User: The target is a carboxymuconolactone decarboxylase family protein from Vibrionaceae.

Target sequence: MSERYLKGAEKLNELEPNGANNLIDAFNEVCPDLAKYTIEYPFGDILQRDGLDYRTRELVTIAALTALGNCQPQLNGHINGALNIGCTQKEITEVILQMSVYAGFPAAINGMTVAKEVFESRNEISV

Starting antibody Fv, numbered sequentially along each chain (H: heavy, L: light): VH: QVQLVQSGAEVKKPGASVKVSCKASGYTFSYYPIHWVRQAPGQGLEWMGYINIYFNHAKYNEKFRGKATMTSDTSASTAYMELSSLRSDDTAVYYCARELYYRGFFGYWGQGTTVTVSS VL: DIVMTQSPSTLSASVGDRVTITCKASQDIKKYLAWYQQKPGKAPKLLISDATKLLSGVPSRFSGSGSGTEFTLTISSLQPDDFATYFCQQYYNYPYTFGQGTKLEIK

In silico complex, binder last:
Amino acid sequence: MSERYLKGAEKLNELEPNGANNLIDAFNEVCPDLAKYTIEYPFGDILQRDGLDYRTRELVTIAALTALGNCQPQLNGHINGALNIGCTQKEITEVILQMSVYAGFPAAINGMTVAKEVFESRNEISV
Amino acid sequence: QVQLVQSGAEVKKPGASVKVSCKASGYTFSYYPIHWVRQAPGQGLEWMGYINIYFNHAKYNEKFRGKATMTSDTSASTAYMELSSLRSDDTAVYYCARELYYRGFFGYWGQGTTVTVSS
Amino acid sequence: DIVMTQSPSTLSASVGDRVTITCKASQDIKKYLAWYQQKPGKAPKLLISDATKLLSGVPSRFSGSGSGTEFTLTISSLQPDDFATYFCQQYYNYPYTFGQGTKLEIK
């Protein structure tokens, strides 16, 4: 396996343990290269670059996915991932709210709805 | 409130099959895999695998490959696990579970389904 | 497969005691360890994630420590509600595996 792949898998697994293996397993019979490139390029190349730390890169990712729309499963995953690596609920809500300025209120409301579900899911364990 | 509600207890003869259901509520069903964990009488817990709803893909612990089949029905928010060719050592409580936040540990559990295989 | 070994298998203690349960992994699993409590006839309940992080709603008398291959669950002052079976679980690699359990009994 390439160094890009190994570094990318480790980086993705910081957001989601076994995340790299899960992605490969999902596409191995249909298109293994989609999983491989998703690991190698975003996580192995882009997210390895100096200049922004991982926490900041995840907030930027949340902004981009909110603004794009129609990415709710990926947005759900990245909000969970951002919390796992130390971003706060406050930071995430401020990023999504800011997209009302640049992508309009429907995009911001949709993104905030996904965030609300993530926050409720993580806070509802009480026995 | 995230909840997982499983189907009722089953008594089966050796060689039969059984299909256990796990109905999820309180969250977007396709966003999180459903895992299956078994507990034989007086024993510990064994991870059996999961069904990833979004990708419609099951991953199995090799111990249970060929024994268990994991599927889902997104329109019913329900995951299923079928056990085939039942033997007496398949007698156990079977749990469905969901990860708390994509970290590999289980914050939400079904109540368990007892499957008894007796000759 | 990563083998998780708990000790002791059974522990007898009194209300107010401090108890320690140990979980050992057959290889380095970094911090990817969870602790569960299970009472008879009930599903497991998650207590601790990432070796040390106490879940919301779990009493502060529970604590976790360790990394790598050796991990410890400590209950600082036992309460009647704490008599149960405790399991550790690794989530570093598939298949996920559990310790065999530690039954905590009233003395």
């Amino acid at each position: 396996m390439s160094e890009r792949y190994l570094k990318g898998a480790e980086k993705l697994n910081e957001l989601e343990p076994n995340g790299a293996n899960n992605l490969i397993d999902a596409f191995n019979e249909v298109c293994p290269d989609l999983a491989k490139y998703t690991i190698e390029y975003p996580f192995g190349d882009i997210l390895q670059r100096d200049g922004l730390d991982y926490r900041t890169r995840e907030l930027v990712t949340i902004a981009a996915l909110t603004a794009l729309g129609n990415c709710q499963p990926q947005l759900n995953g990245h909000i969970n991932g951002a919390l796992n690596i130390g971003c706060t609920q406050k930071e995430i809500t401020e990023v999504i709210l800011q997209m009302s300025v640049y992508a309009g209120f429907p995009a911001a409301i949709n993104g905030m709805t996904v965030a609300k579900e993530v926050f409720e899911s993580r806070n509802e364990i009480s026995v | 409130q995230v909840q997982l509600v499983q189907s009722g207890a089953e008594v089966k003869k050796p060689g039969a099959s059984v299909k256990v259901s796990c109905k999820a509520s309180g969250y977007t069903f396709s966003y999180y895999p459903i895992h299956w964990v078994r507990q034989a009488p007086g024993q510990g817990l064994e991870w059996m695998g999961y069904i990833n709803i979004y990708f419609n893909h099951a991953k199995y612990n090799e111990k249970f490959r060929g024994k268990a089949t994991m599927t889902s029905d997104t329109s019913a928010s329900t995951a299923y696990m079928e056990l085939s060719s039942l033997r007496s050592d398949d007698t156990a409580v079977y749990y469905c579970a969901r990860e708390l936040y994509y970290r590999g540990f289980f914050g939400y559990w079904g109540q368990g389904t007892t499957v008894t295989v007796s000759s | 497969d990563i083998v998780m070994t708990q000790s002791p298998s059974t522990l007898s203690a009194s209300v107010g005691d401090r108890v320690t349960i140990t979980c050992k992994a057959s290889q380095d699993i970094k911090k990817y360890l969870a602790w569960y409590q299970q009472k008879p006839g009930k599903a497991p309940k998650l207590l601790i994630s990432d070796a040390t992080k106490l879940l919301s709603g779990v009493p502060s008398r529970f604590s976790g420590s360790g990394s790598g291959t050796e991990f410890t669950l400590t209950i600082s002052s036992l309460q009647p509600d704490d008599f149960a079976t405790y399991f550790c679980q690794q989530y570093y690699n598939y298949p996920y595996t559990f310790g065999q359990g530690t039954k905590l009994e009233i003395k």

Reply: All structures and binding effects here are computed predictions, with nothing measured in a laboratory.

User: What does the first trial, H:H57R, do?

Reply: It is predicted to be deleterious, so the starting design remains the reference. In CDR-H2, arginine keeps histidine's hydrogen bond to the target Asp25 backbone and adds a salt bridge to Glu29. However, packing against Asp25 disappears, as does the bond from H:Tyr54 to target Gln74, and these losses may outweigh the gain.

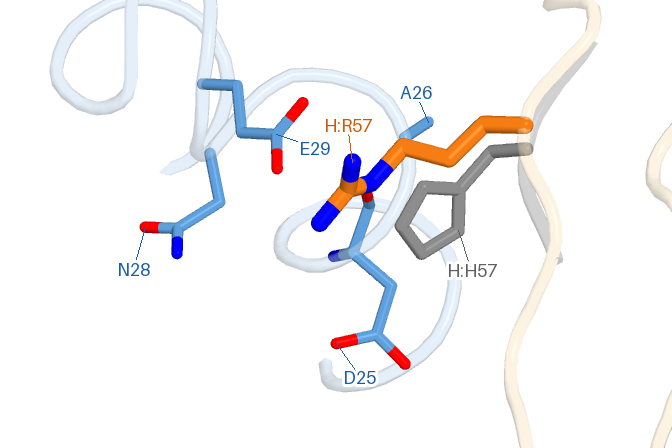
H:H57R, with the old side chain gray, the new one orange, and target Asp25, Ala26, Asn28 and Glu29 blue. Here and below, any dashes link polar atoms that lie close in one sampled model; some don't hold up in repeat predictions, and the text doesn't count them.

User: And H:Y54S + H:H57T?

Reply: The pair is inferior by the score. Serine gives up tyrosine's contacts with target Pro73 and Gln74, while threonine only grazes Asp25 and Ala26. Both seem too short to reach across the interface.

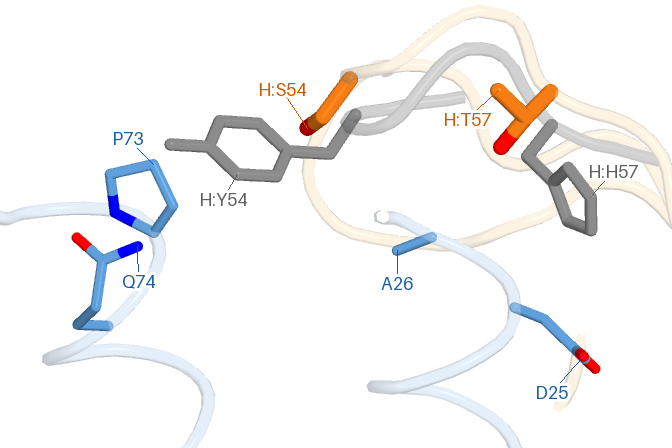
H:Y54S + H:H57T near target Asp25, Ala26, Pro73 and Gln74.

User: How does H:Y101F + L:Y94T fare?

Reply: It is predicted to be neutral and is not kept. In CDR-H3, phenylalanine preserves the backbone hydrogen bond to target Asn84 and the packing against Arg122, neither of which needs a hydroxyl. L:Thr94 loses tyrosine's hold on target Asn22, perhaps offset by new light-chain contacts with target Pro17 and Asn18.

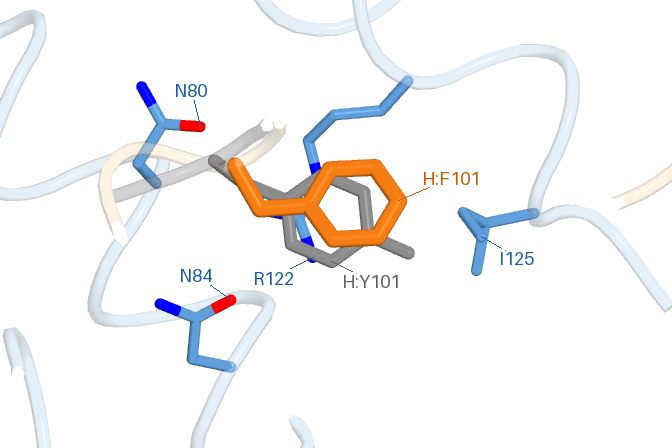
H:Y101F beside target Asn80, Asn84, Arg122 and Ile125.

User: What about H:Y32L?

Reply: This variant is far less likely to bind, by the model. H:Tyr32, in CDR-H1, hydrogen-bonds to target Asn80, which a leucine side chain cannot do. No reliable complex emerges, so blaming that bond is an inference.

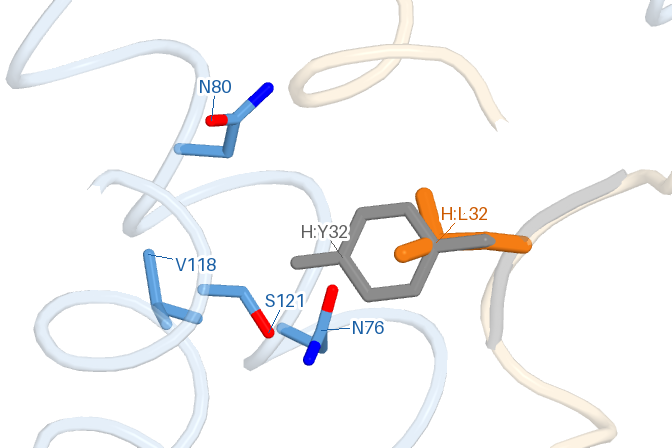
H:Y32L with target Asn76, Asn80, Val118 and Ser121.

User: What comes of H:Y31W + H:Y32N?

Reply: It is far inferior by the score, and the antibody's placement becomes uncertain. H:Tyr31 ordinarily rests against target Gln72, Pro73, Asn76 and Glu117. Tryptophan may crowd that patch, and H:Asn32 may fall short of target Asn80, but the effects cannot be separated.

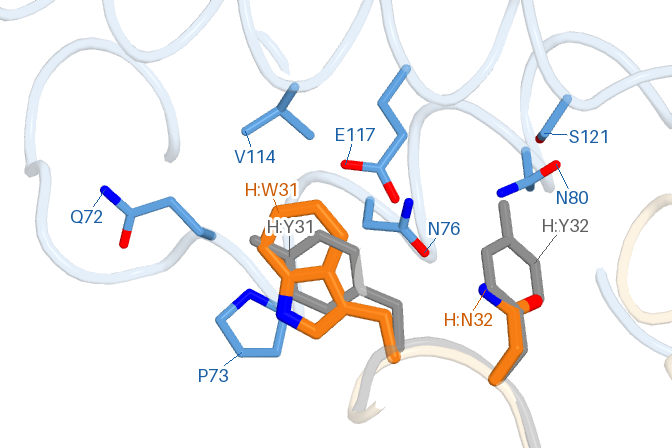
H:Y31W + H:Y32N among target Gln72, Pro73, Asn76, Asn80 and Glu117.

User: And H:Y31G + L:Y94T?

Reply: Together they are predicted to be strongly deleterious, leaving no trustworthy structure. Glycine removes the ring lying on the target's Pro73 patch, and threonine removes the one at Asn18 and Asn22. Since L:Y94T is tolerated in another pair, suspicion falls on glycine, though it is not tested alone.

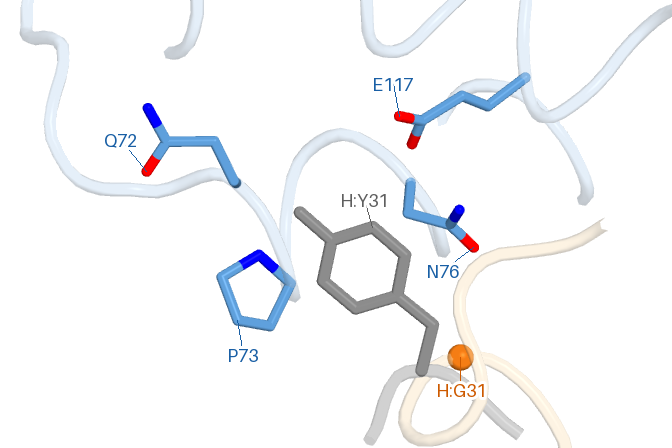
H:Y31G facing target Gln72, Pro73, Asn76 and Glu117.

User: What does L:Y92N + L:N93S change?

Reply: The variant is level with the reference by the score and is not adopted. Both CDR-L3 positions merely brush target Asn18 before and after, so there is probably little to lose.

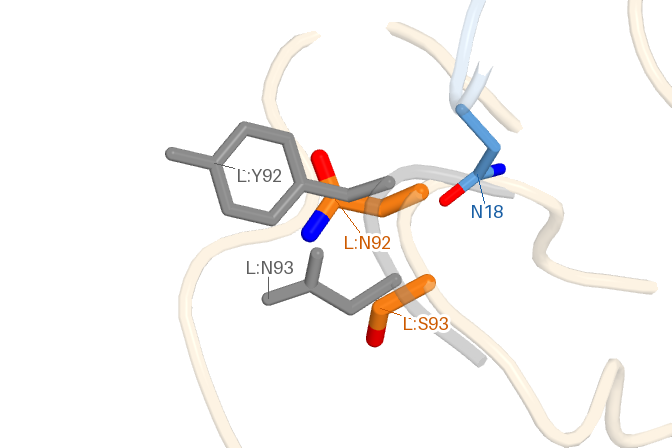
L:Y92N + L:N93S beside target Asn18.

User: How about H:Y101D + L:Y91K?

Reply: Binding is much less likely, by the model. The original residues bond through their backbones to target Asn84 and Asn18, respectively. Placing charges at these close contacts may carry a cost in shedding water, but there is no dependable structure to confirm it.

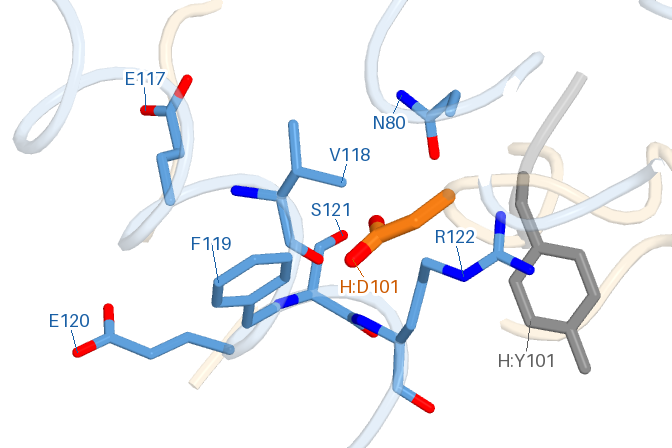
H:Y101D laid onto the reference's pose, near target Asn80 and the stretch from Glu117 to Arg122.

User: What happens with H:R98T?

Reply: The replacement is predicted to be deleterious. At the base of CDR-H3, arginine hydrogen-bonds to target Ser121, whereas the shorter threonine makes no lasting contact. Other loop residues gain contacts with target Glu124 and Ile125, apparently without compensating.

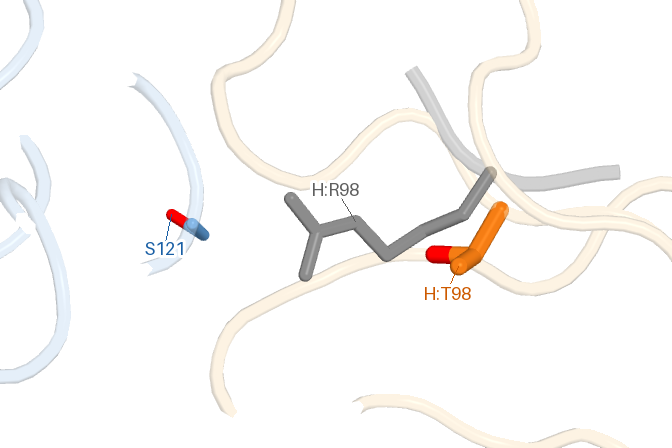
H:R98T near target Ser121.

User: And H:K59R + H:Y102N?

Reply: This pair is superior by the score and becomes the reference. H:Arg59 keeps the salt bridge to target Asp25, which gains a hydrogen bond from H:Tyr50. H:Asn102 only skims target Glu16, Asn76, Gly77 and Asn80, where tyrosine packs or bonds. Elsewhere, L:Tyr32 settles against target Pro17, and H:Tyr54 loses its bond to target Gln74. A richer polar network around Asp25 could explain the gain, but neither replacement can take the credit alone.

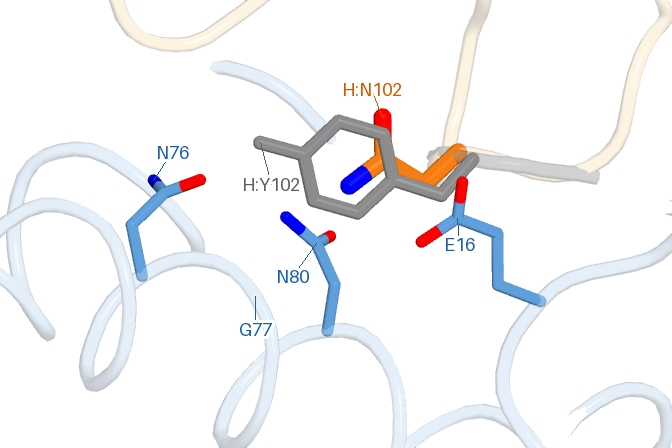
H:Y102N with target Glu16, Asn76, Gly77 and Asn80.

User: What is the effect of H:T28V?

Reply: It makes the design less likely to bind, by the model. This CDR-H1 threonine hydrogen-bonds to target Glu117 through both backbone and side chain, while valine simply leans against it. Their sizes are similar, which suggests that the carboxylate prefers a hydroxyl partner.

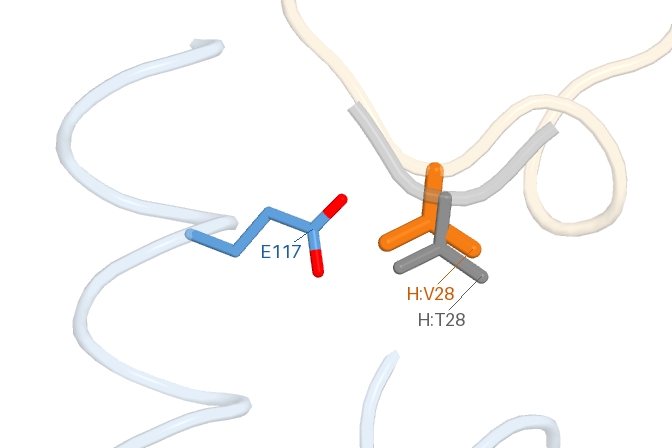
H:T28V beside target Glu117.

User: How does H:T28N + H:Y32M compare?

Reply: By the score, it is far inferior, and the complex cannot be modelled with confidence. The pair removes the hydroxyl bonded to target Glu117 and the tyrosine that now bonds to both target Asn76 and Asn80. Either loss could matter.

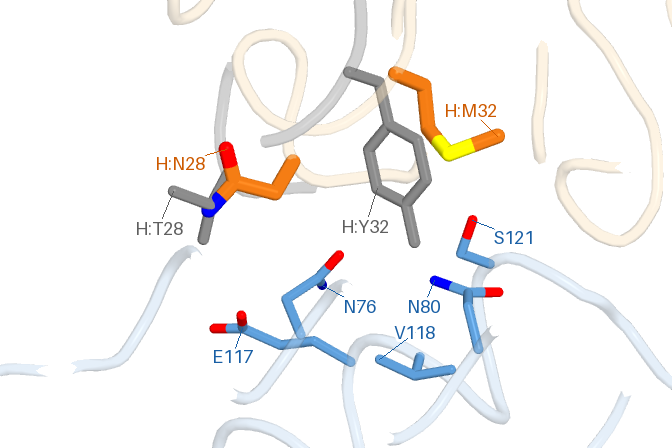
H:T28N + H:Y32M near target Asn76, Asn80, Glu117, Val118 and Ser121.

User: What about H:Y31R?

Reply: It is predicted to be strongly deleterious, with no clear binding arrangement. Although target Glu117 offers an opposite charge nearby, flexible arginine probably cannot replace a flat ring against Gln72, Pro73 and Asn76.

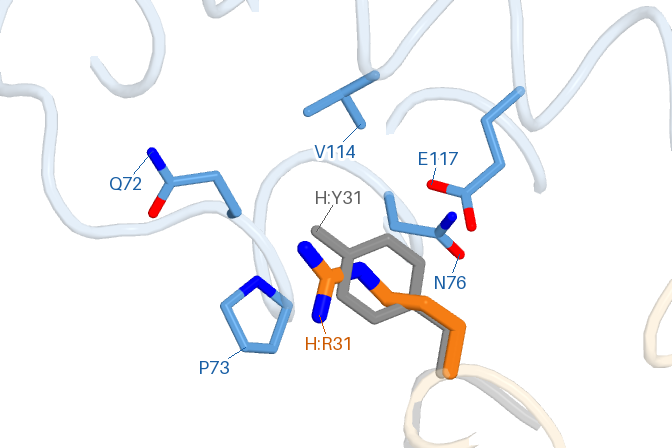
H:Y31R among target Gln72, Pro73, Asn76, Val114 and Glu117.

User: And H:Y101G?

Reply: This replacement is predicted to be beneficial and joins the reference. Glycine retains the backbone bond to target Asn84 but gives up packing against Arg122. H:Tyr31 also loses its packing with target Glu117, while H:Arg103 leaves target Pro17 and approaches the like-charged Arg122. These contacts do not explain the gain, though glycine's flexibility may relax the loop.

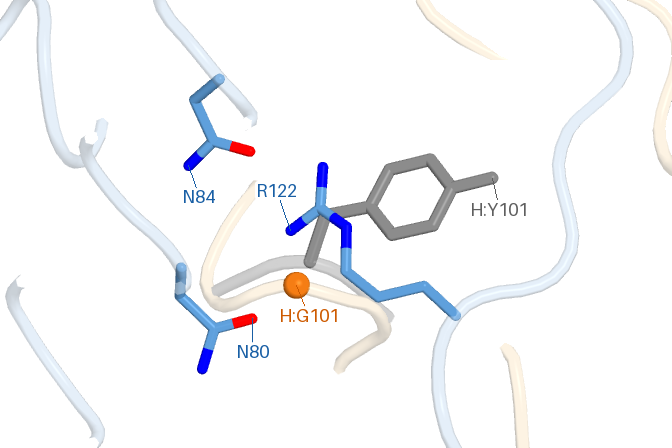
H:Y101G with target Asn80, Asn84 and Arg122.

User: What does H:R98T + H:L100H do?

Reply: The result is inferior by the score. Histidine exchanges leucine's packing against target Arg122 for packing and a hydrogen bond at Ser121, and threonine loses arginine's now faint contact with that serine. H:R98T is unfavorable alone in an earlier trial, so it may contribute here.

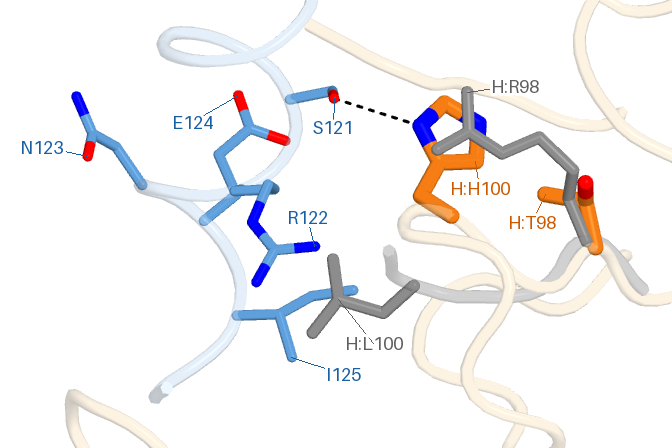
H:R98T + H:L100H along target Ser121 to Ile125.

User: How does H:R59I fare?

Reply: By the model, it is much less likely to bind. Isoleucine still touches target Asp25, but both the salt bridge and the hydrogen bond from H:Tyr50 vanish. Hydrocarbon is probably a poor substitute for a positive charge beside this carboxylate.

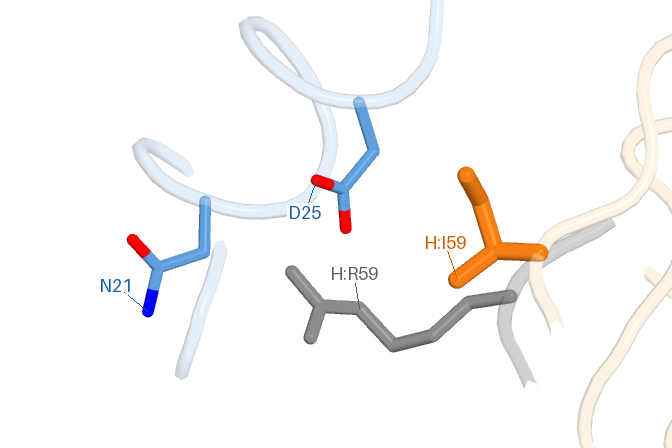
H:R59I near target Asn21 and Asp25.

User: And H:Y31F + H:H57R?

Reply: The pair is predicted to be beneficial and is carried forward. Phenylalanine preserves the ring packing against target Gln72, Pro73 and Asn76. H:Arg57 keeps the bond to the target Asp25 backbone, lies against Ala26 and forms a salt bridge with Glu29, while H:Arg59 gains packing against Asp25.

H:H57R alone is unfavorable in the starting design, where it costs the bond to target Gln74. That bond is already absent here, which may explain the difference, but H:Y31F could also be responsible.

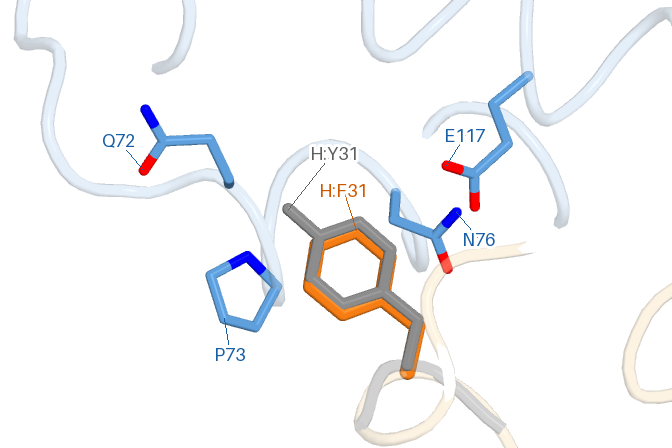
H:Y31F facing target Gln72, Pro73, Asn76 and Glu117.

User: Which design is best overall?

Reply: The one carrying H:Y31F + H:H57R + H:K59R + H:Y101G + H:Y102N. It is far superior to the start by the score, with a confidently predicted interface.

Its sequence: VH: QVQLVQSGAEVKKPGASVKVSCKASGYTFSFYPIHWVRQAPGQGLEWMGYINIYFNRARYNEKFRGKATMTSDTSASTAYMELSSLRSDDTAVYYCARELGNRGFFGYWGQGTTVTVSS VL: DIVMTQSPSTLSASVGDRVTITCKASQDIKKYLAWYQQKPGKAPKLLISDATKLLSGVPSRFSGSGSGTEFTLTISSLQPDDFATYFCQQYYNYPYTFGQGTKLEIK

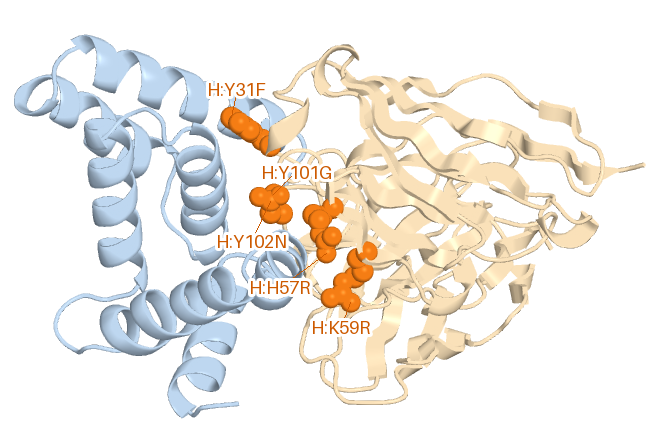
The whole final complex, with the target pale blue, the binder pale orange and the changed side chains as orange spheres.

User: What does this target want from a binder?

Reply: In CDR-H1, the predictions favor threonine at H:28 bonding to target Glu117, phenylalanine or tyrosine at H:31 covering the Pro73 patch, and tyrosine at H:32 reaching Asn76 and Asn80. In CDR-H2, they favor a positive charge at H:59 for target Asp25. Arginine at H:57 can engage target Glu29, but is favored only alongside other replacements.

In CDR-H3, H:101 holds target Asn84 through its backbone, so glycine suffices, and H:102 can do without a ring, at least alongside H:Arg59. Light-chain tyrosines L:91, L:94 and L:96 bond to target Asn18 or Asn22, though their individual worth is untested.

The predictions argue against removing the CDR-H1 rings, shortening H:Arg98, shrinking H:54 and H:57 together, or putting hydrophobic side chains in place of the polar partners of target Asp25 and Glu117.